The target was a cupin type-1 domain-containing protein from Brassiceae.

Target sequence: MLLNLLLAFILLMGRVSSDPDPLQDYCVSPPLSPHQHIFLNGNLCKDPTKVTVSHFTTSALSKPGDTRANPFMTNVTLSTTANLPGLNTMGLTMGRIDFGASGVVPPHVHPRASEVTVCLDGVLLVGFVDTSVSSALAVSGLTSQNPGTQFVSMVSLDSKLQIPQDVLKRLYHINDQEGYVASIRKNLGG

Starting binder: MKLRYTLFEFLGNYWVFIESDEGEPLIVNLTPTERMKRLSERKLRRLAREILEIVQAYVEEKER

Computed backbone of the complex, before any changes:
């Protein structure tokens, strides 16, 4: 029995690798192609003889986004393999978050990443909802090149309507066939 | 109380703000799943109006 457990542990240790060894220093993402012939988990690598310094440089995060373009008064700009092709296979994403006055990022999770956020200007209240009283600037690092974002389905931020749980449940019953409405009812205590 | 809605896109989701002149909005994510993100604009507007009508009916009943 003990020998069998030891052998199983040794075999499992051989299978547990938190970071696969990289096969090369870079894997610069090629331009997106709607007719890609090879389907991978991740992006293909560009021919390394065609890689240049510009593939590792982006100015996408250097300019403020328009925080007035939506009622959340917030703009999020992400580094992607489209605007930073050298990011491919590096296991991270950077974000720039611009907050207008009373700007809000709705409650959300990143299913495939952890996030570290640094406030560079202004004051942020960071928690279930990220918000600012005045304008602010934050930068985030995420531990995946494809972190994903899942928002909550309903946000009643300081609503004076004070809608009862019964009404909220009926509101969401319209979409019950989506499976989504049932999840919302549970999250709203009902 | 008369309610209105604003339908908009934010970070790949479609959202509805249901608001009056007197308060903060009720905010609904119309497209929390990938399947719902593929709904046509017409279906998204219909859903927004249905939600507005439900909330409007509640507000009118409470005011009686």
């Amino acid at each position: 029995m003990l020998l069998n457990l030891l052998l199983a542990f040794i075999l499992l240790m051989g299978r547990v690798s938190s970071d696969p060894d990289p096969l090369q220093d870079y894997c610069v993402s090629p331009p997106l192609s709607p007719h890609q012939h090879i389907f991978l988990n991740g992006n293909l690598c560009k021919d390394p003889t065609k890689v240049t310094v510009s593939h590792f440089t982006t100015s996408a995060l250097s300019k403020p986004g328009d925080t007035r373009a939506n009622p959340f008064m917030t703009n999020v700009t992400l580094s992607t393999t489209a605007n930073l092709p050298g990011l491919n296979t590096m296991g991270l994403t950077m974000g720039r978050i611009d907050f207008g006055a009373s700007g809000v990022v709705p409650p959300h999770v990143h299913p495939r990443a952890s996030e570290v956020t640094v406030c560079l200007d202004g004051v942020l209240l960071v928690g279930f909802v990220d918000t600012s009283v005045s304008s602010a600037l934050a930068v985030s690092g995420l531990t995946s090149q494809n972190p994903g974002t899942q928002f909550v389905s309903m946000v009643s931020l300081d609503s004076k309507l004070q809608i009862p749980q019964d009404v909220l449940k009926r509101l969401y019953h319209i979409n019950d066939q989506e499976g989504y409405v049932a999840s919302i009812r549970k999250n709203l205590g009902g | 109380m008369k309610l209105r809605y604003t339908l908009f896109e934010f970070l790949g989701n479609y959202w509805v703000f249901i608001e009056s002149d007197e308060g903060e909005p009720l905010i609904v994510n119309l497209t929390p799943t990938e399947r719902m993100k593929r709904l046509s604009e017409r279906k998204l507007r219909r859903l927004a109006r249905e939600i507005l009508e439900i909330v409007q009916a509640y507000v009118e009943e409470k005011e009686r």

Every structure and outcome I describe was a computational prediction, with no assay behind it.

## Mutant 1

Once Glu24Lys was introduced, predicted binding stayed about the same. On the binder's third strand, glutamate had only grazed the target loop from Leu157 to Lys160. Lysine made a backbone hydrogen bond to target Asp158, but packing against target Phe72 and Val155 thinned elsewhere. The starting sequence remained the working design.

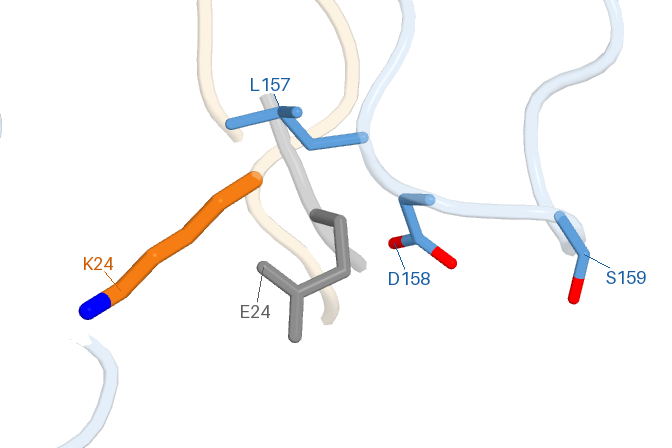
Glu24Lys, with the old side chain gray, the new one orange, and target Leu157, Asp158 and Ser159 blue. The close-ups each come from a single predicted structure, whose polar contacts are dashed; a bond that most other predictions lack is treated as absent in the text.

## Mutant 2

Given Asn29Leu, the mutant was expected to bind less well than the working design. Asparagine, on the third strand, had paired backbones with target Ser153 and hydrogen-bonded to the backbone of target Val152. Leucine's side chain cannot form hydrogen bonds, a plausible cause, though no reliable pose emerged to confirm it.

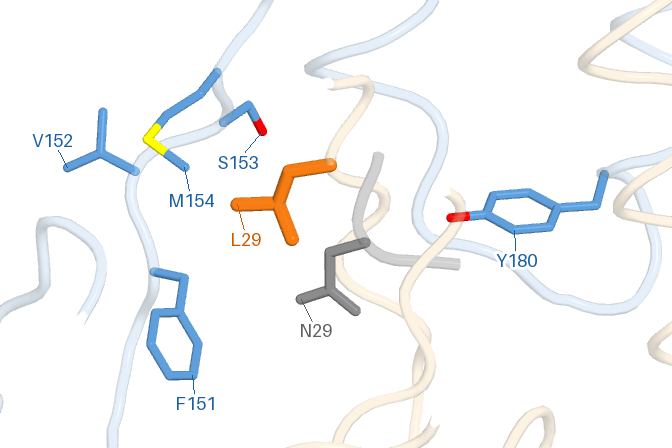
Asn29Leu beside target Val152, Ser153 and Met154.

## Mutant 3

After Met36Ser, computed affinity was essentially unchanged. Methionine in the binder's first helix had merely brushed target Tyr180, and serine made no lasting contact. A salt bridge appeared between binder Arg46 and target Glu178 without evident benefit, and the change was dropped.

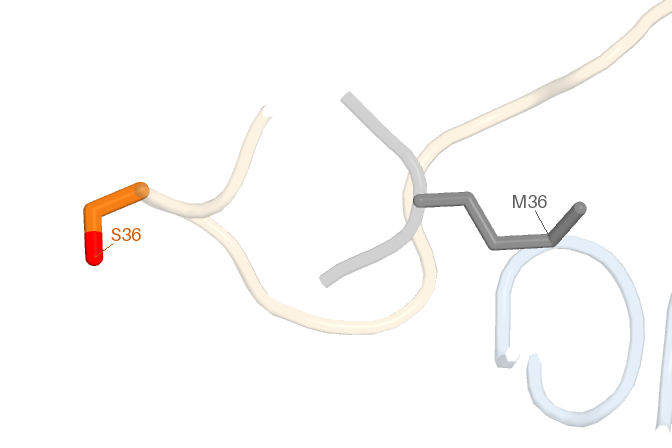
Met36Ser, with the old binder laid onto the new pose and no target residue near enough to draw.

## Mutant 4

If I had to sum up the prediction for Ile18Gly+Asn29Ile+Tyr58Leu in a word, it'd be worse. Binder Ile18, on the second strand, had grazed target Leu161, while Tyr58, on the second helix, had rested against target Ile163, Pro164 and Val167. The binder also lost Asn29's polar side chain again. With no dependable pose, I couldn't divide the blame.

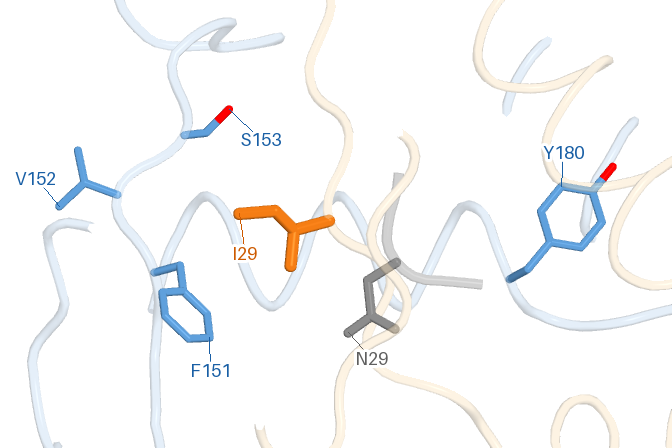
Asn29Ile beside target Phe151, Val152 and Ser153.

## Mutant 5

Ile51Lys went down as a predicted improvement on the working design. Isoleucine in the binder's second helix had packed against target Leu171. Lysine kept that contact and hydrogen-bonded to the same residue's backbone, so its greasy stem and polar tip probably both suited the spot. Binder Lys37 and Tyr58 also gained bonds to the target backbone. This became the working design.

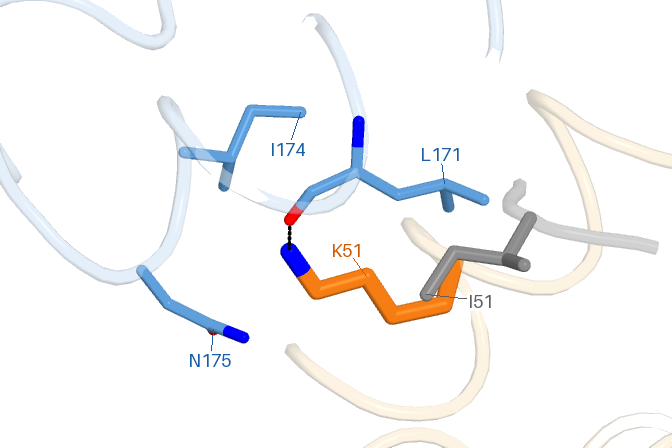
Ile51Lys with target Leu171, Ile174 and Asn175.

## Mutant 6

Once Asn29Phe+Tyr58Trp was introduced, the modelled interaction weakened. The pose shifted, and binder Phe29 lay against target Met154 and Leu171, without asparagine's bonds to target Val152 and Ser153. Binder Trp58 packed more broadly than tyrosine but lost the bond to target Gln162's backbone. Added bulk seemed a poor exchange for those hydrogen bonds.

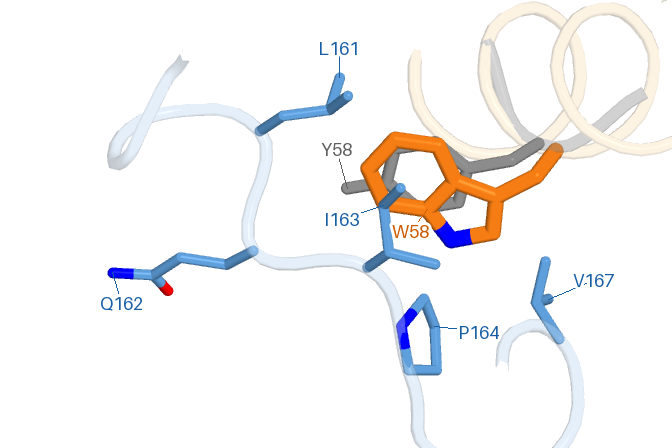
Tyr58Trp near target Gln162, Ile163, Pro164 and Val167, with the old binder laid onto the new pose.

## Mutant 7

Given Pro25Lys+Ile27Phe, the mutant was expected to surpass the working design. Both positions lay on the binder's third strand. Proline lacks a backbone NH, and its replacement paired backbones with target Leu157. Phenylalanine kept isoleucine's backbone bond to target Val155 and extended its packing from target Phe72 and Leu157 to Pro71 and Val155. Either change could have helped, and both were carried forward.

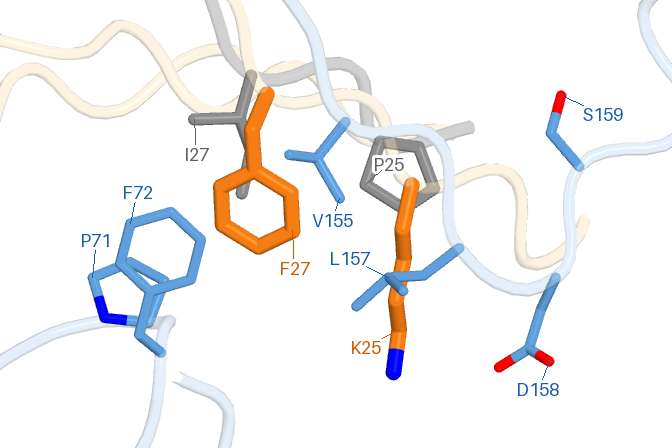
Pro25Lys+Ile27Phe against target Pro71, Phe72, Val155 and Leu157.

## Mutant 8

After Phe17Asn, predicted affinity was lower. The ring on the binder's second strand had leaned on target Pro71, which the smaller, polar asparagine hardly reached. Binder Glu24 also lost its hold on target Ser159. I inferred that the ring supplied useful nonpolar contact and perhaps steadied the sheet.

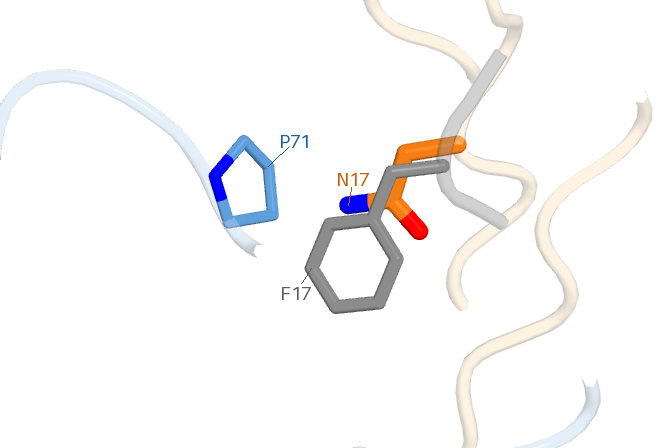
Phe17Asn next to target Pro71.

## Mutant 9

In a word, the prediction for Phe27Met+Glu34Arg was worse. Binder Met27 kept the backbone bond to target Val155 but no longer packed against it. Position 34, in the binder's first helix, made no stable target contact with either charge. Losing the ring was the likelier cause, though it wasn't tested alone.

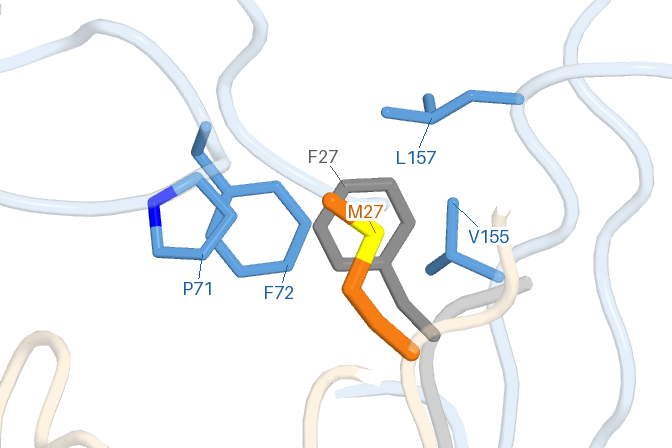
Phe27Met among target Pro71, Phe72, Val155 and Leu157.

## Mutant 10

Leu11Met+Glu24Asp+Val28Ile registered as a gain in computed binding. In a binder loop, Met11 touched target Val76 and Phe151, as leucine had. On the third strand, the shorter Asp24 kept hydrogen bonds to target Ser159 and Lys160 and added one to Leu161's backbone. The larger binder Ile28 reached target Leu171 as well as Met154. All three entered the working design, their separate contributions unknown.

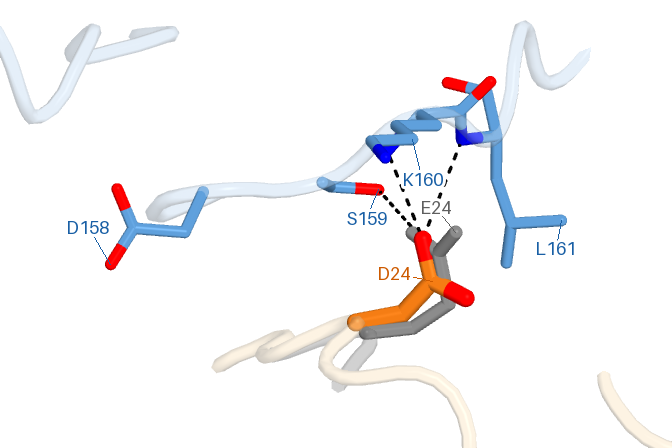
Glu24Asp beside target Ser159, Lys160 and Leu161.

## Mutant 11

Once Trp15Phe was introduced, the predicted interaction persisted much as before. The smaller ring on the binder's second strand held target Phe72 and Phe151 but gave up Pro106 and Val155. New hydrogen bonds from binder Asn13 to target Thr149 and Gln150 may have compensated. The working design kept tryptophan.

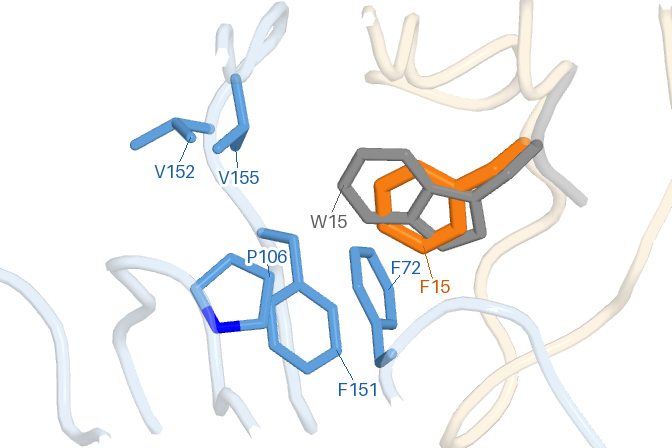
Trp15Phe with target Phe72, Pro106, Phe151 and Val155.

## Mutant 12

Given Phe10Tyr+Pro32Gly+Leu47Val, the mutant was expected roughly to equal the working design. On the binder's first strand, tyrosine stayed against target Phe72, Pro106 and Phe151, traded Val76 for Asn70, and hydrogen-bonded to Thr74. Binder positions 32, in a loop, and 47, in the second helix, had no consistent target contact before or after. Nothing was kept.

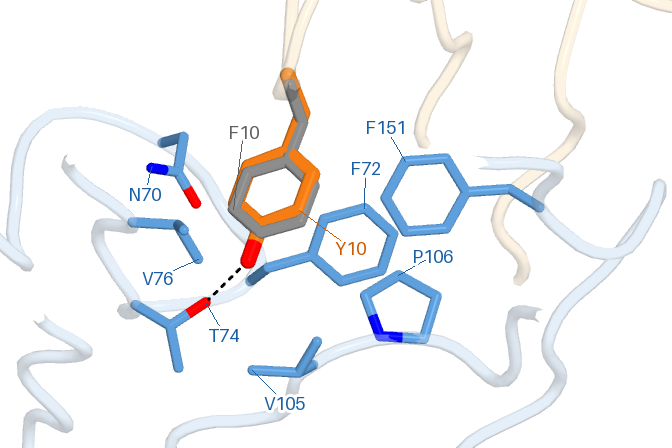
Phe10Tyr near target Asn70, Phe72, Thr74 and Val76.

## Mutant 13

After Phe10Tyr+Pro32Gly, modelled affinity was again about the same. Binder Tyr10 repeated its bond to target Thr74, and binder Gly32 found no steady partner. Comparison with the previous mutant suggested that Leu47Val had mattered little. The working design stood.

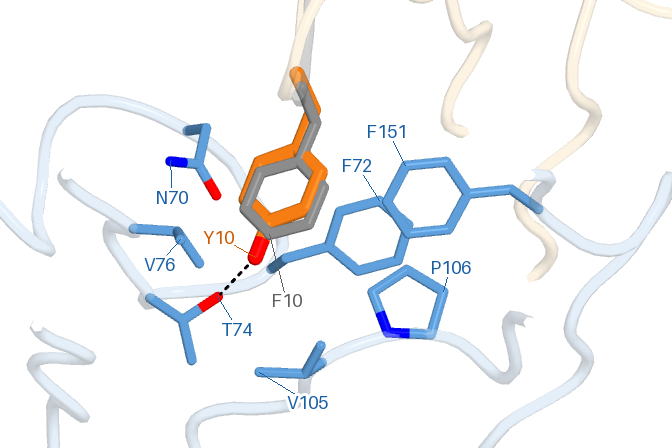
Phe10Tyr with target Thr74, Pro106 and Phe151.

## Mutant 14

My one word for the predicted effect of Lys25Arg would be neutral. Arginine preserved lysine's packing and backbone pairing with target Leu157 and added a salt bridge to target Asp158. Such bridges compete with water, which might explain the lack of gain. Lysine stayed.

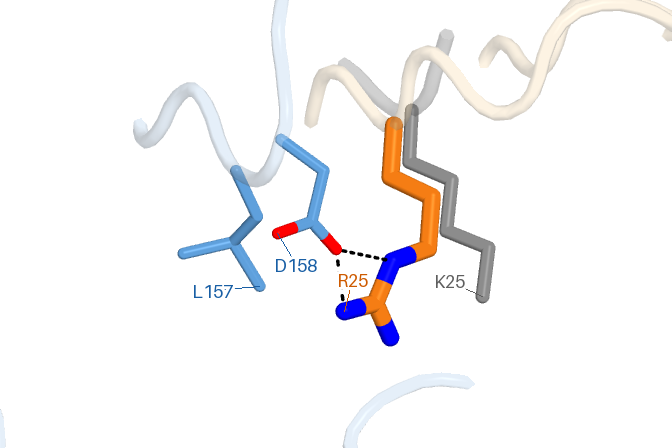
Lys25Arg beside target Leu157 and Asp158.

## Mutant 15

Thr6Glu+Phe10Tyr counted as a predicted improvement on the working design. On the binder's first strand, threonine had made no persistent contact, whereas the longer glutamate lay against target Pro71. Tyrosine again bonded to target Thr74. Its earlier neutral showings pointed toward glutamate or the combination, but those mutants also carried Pro32Gly, so the credit remained uncertain. Both changes were kept.

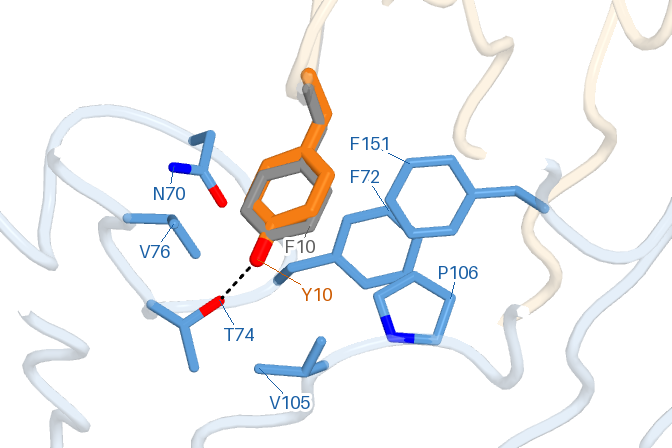
Phe10Tyr among target Asn70, Phe72, Thr74 and Phe151.

## Mutant 16

Once Lys25Glu+Phe27Asn+Leu47Met was introduced, computed binding weakened. Both backbone pairings survived, and binder Glu25 formed a salt bridge with target Lys186. But binder Asn27 packed only against target Phe72, abandoning the ring's packing with Pro71, Val155 and Leu157. Binder position 47 lost a faint touch on target Ile174. I suspected the uncovered nonpolar patch most.

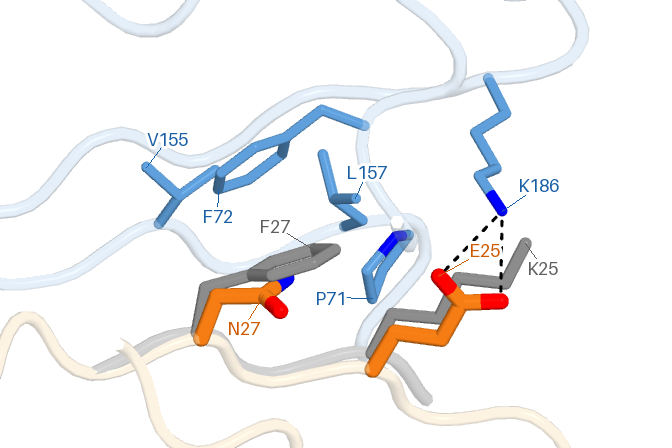
Lys25Glu+Phe27Asn with target Phe72, Val155, Leu157 and Lys186.

## Mutant 17

Given Glu6Pro+Lys25Met, the mutant was expected to fall far short of the working design. Methionine retained lysine's contacts with target Leu157, but proline lost target Pro71. The pose shifted, and binder Ile28 and Lys51 stopped packing against target Leu171. Proline may have distorted the first strand, although the two changes weren't separated.

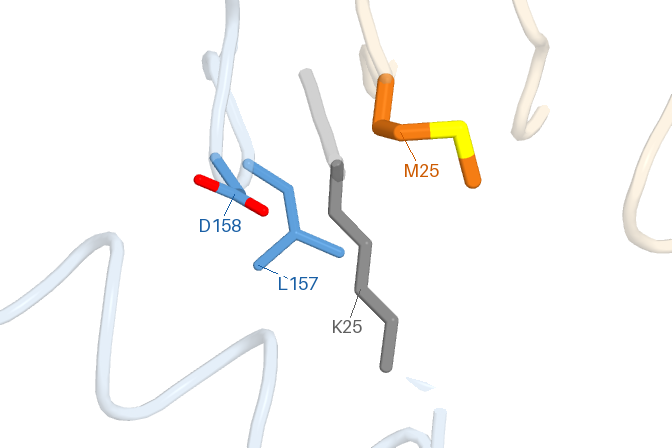
Lys25Met next to target Leu157 and Asp158.

## What the predictions favored

The best design was mutant 15, predicted to bind far better than the start. It carried Thr6Glu+Phe10Tyr+Leu11Met+Glu24Asp+Pro25Lys+Ile27Phe+Val28Ile+Ile51Lys.

Final binder: MKLRYELFEYMGNYWVFIESDEGDKLFINLTPTERMKRLSERKLRRLAREKLEIVQAYVEEKER

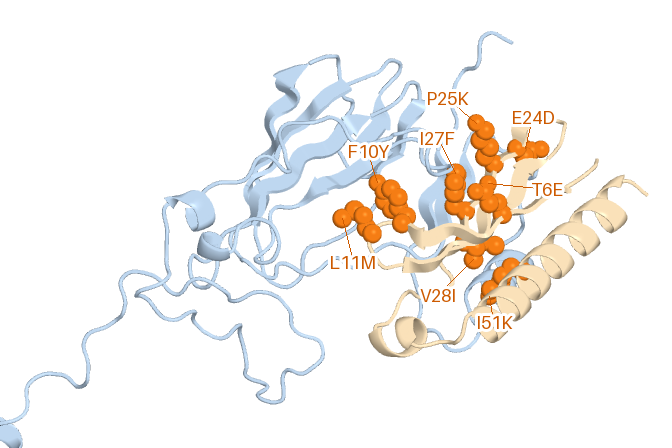
The final complex, with the target pale blue, the binder pale orange, and side chains that differ from the start as orange spheres.

The predictions favored a binder strand pairing its backbone at positions 25, 27 and 29 with target Leu157, Val155 and Ser153. Along that strand, they favored lysine or arginine at 25, phenylalanine at 27 and asparagine at 29, accompanied by Asp24 and the nonpolar Leu26 and Ile28.

Binder rings at 8, 10, 15 and 17 covered the target patch around Pro71, Phe72 and Phe151, with binder Glu6 and Met11 alongside, and either tryptophan or phenylalanine served at 15. From the binder's second helix, Lys51 offered target Leu171 both packing and a hydrogen bond, while binder Tyr58 covered target Ile163, Pro164 and Val167.

The predictions argued against nonpolar replacements for binder Asn29 and a small polar residue at 17. From combined changes only, they also disfavored losing the ring at 27 or putting proline at 6. Extra salt bridges brought no evident gain, and the favored designs joined close nonpolar packing with hydrogen bonds to the target's backbone.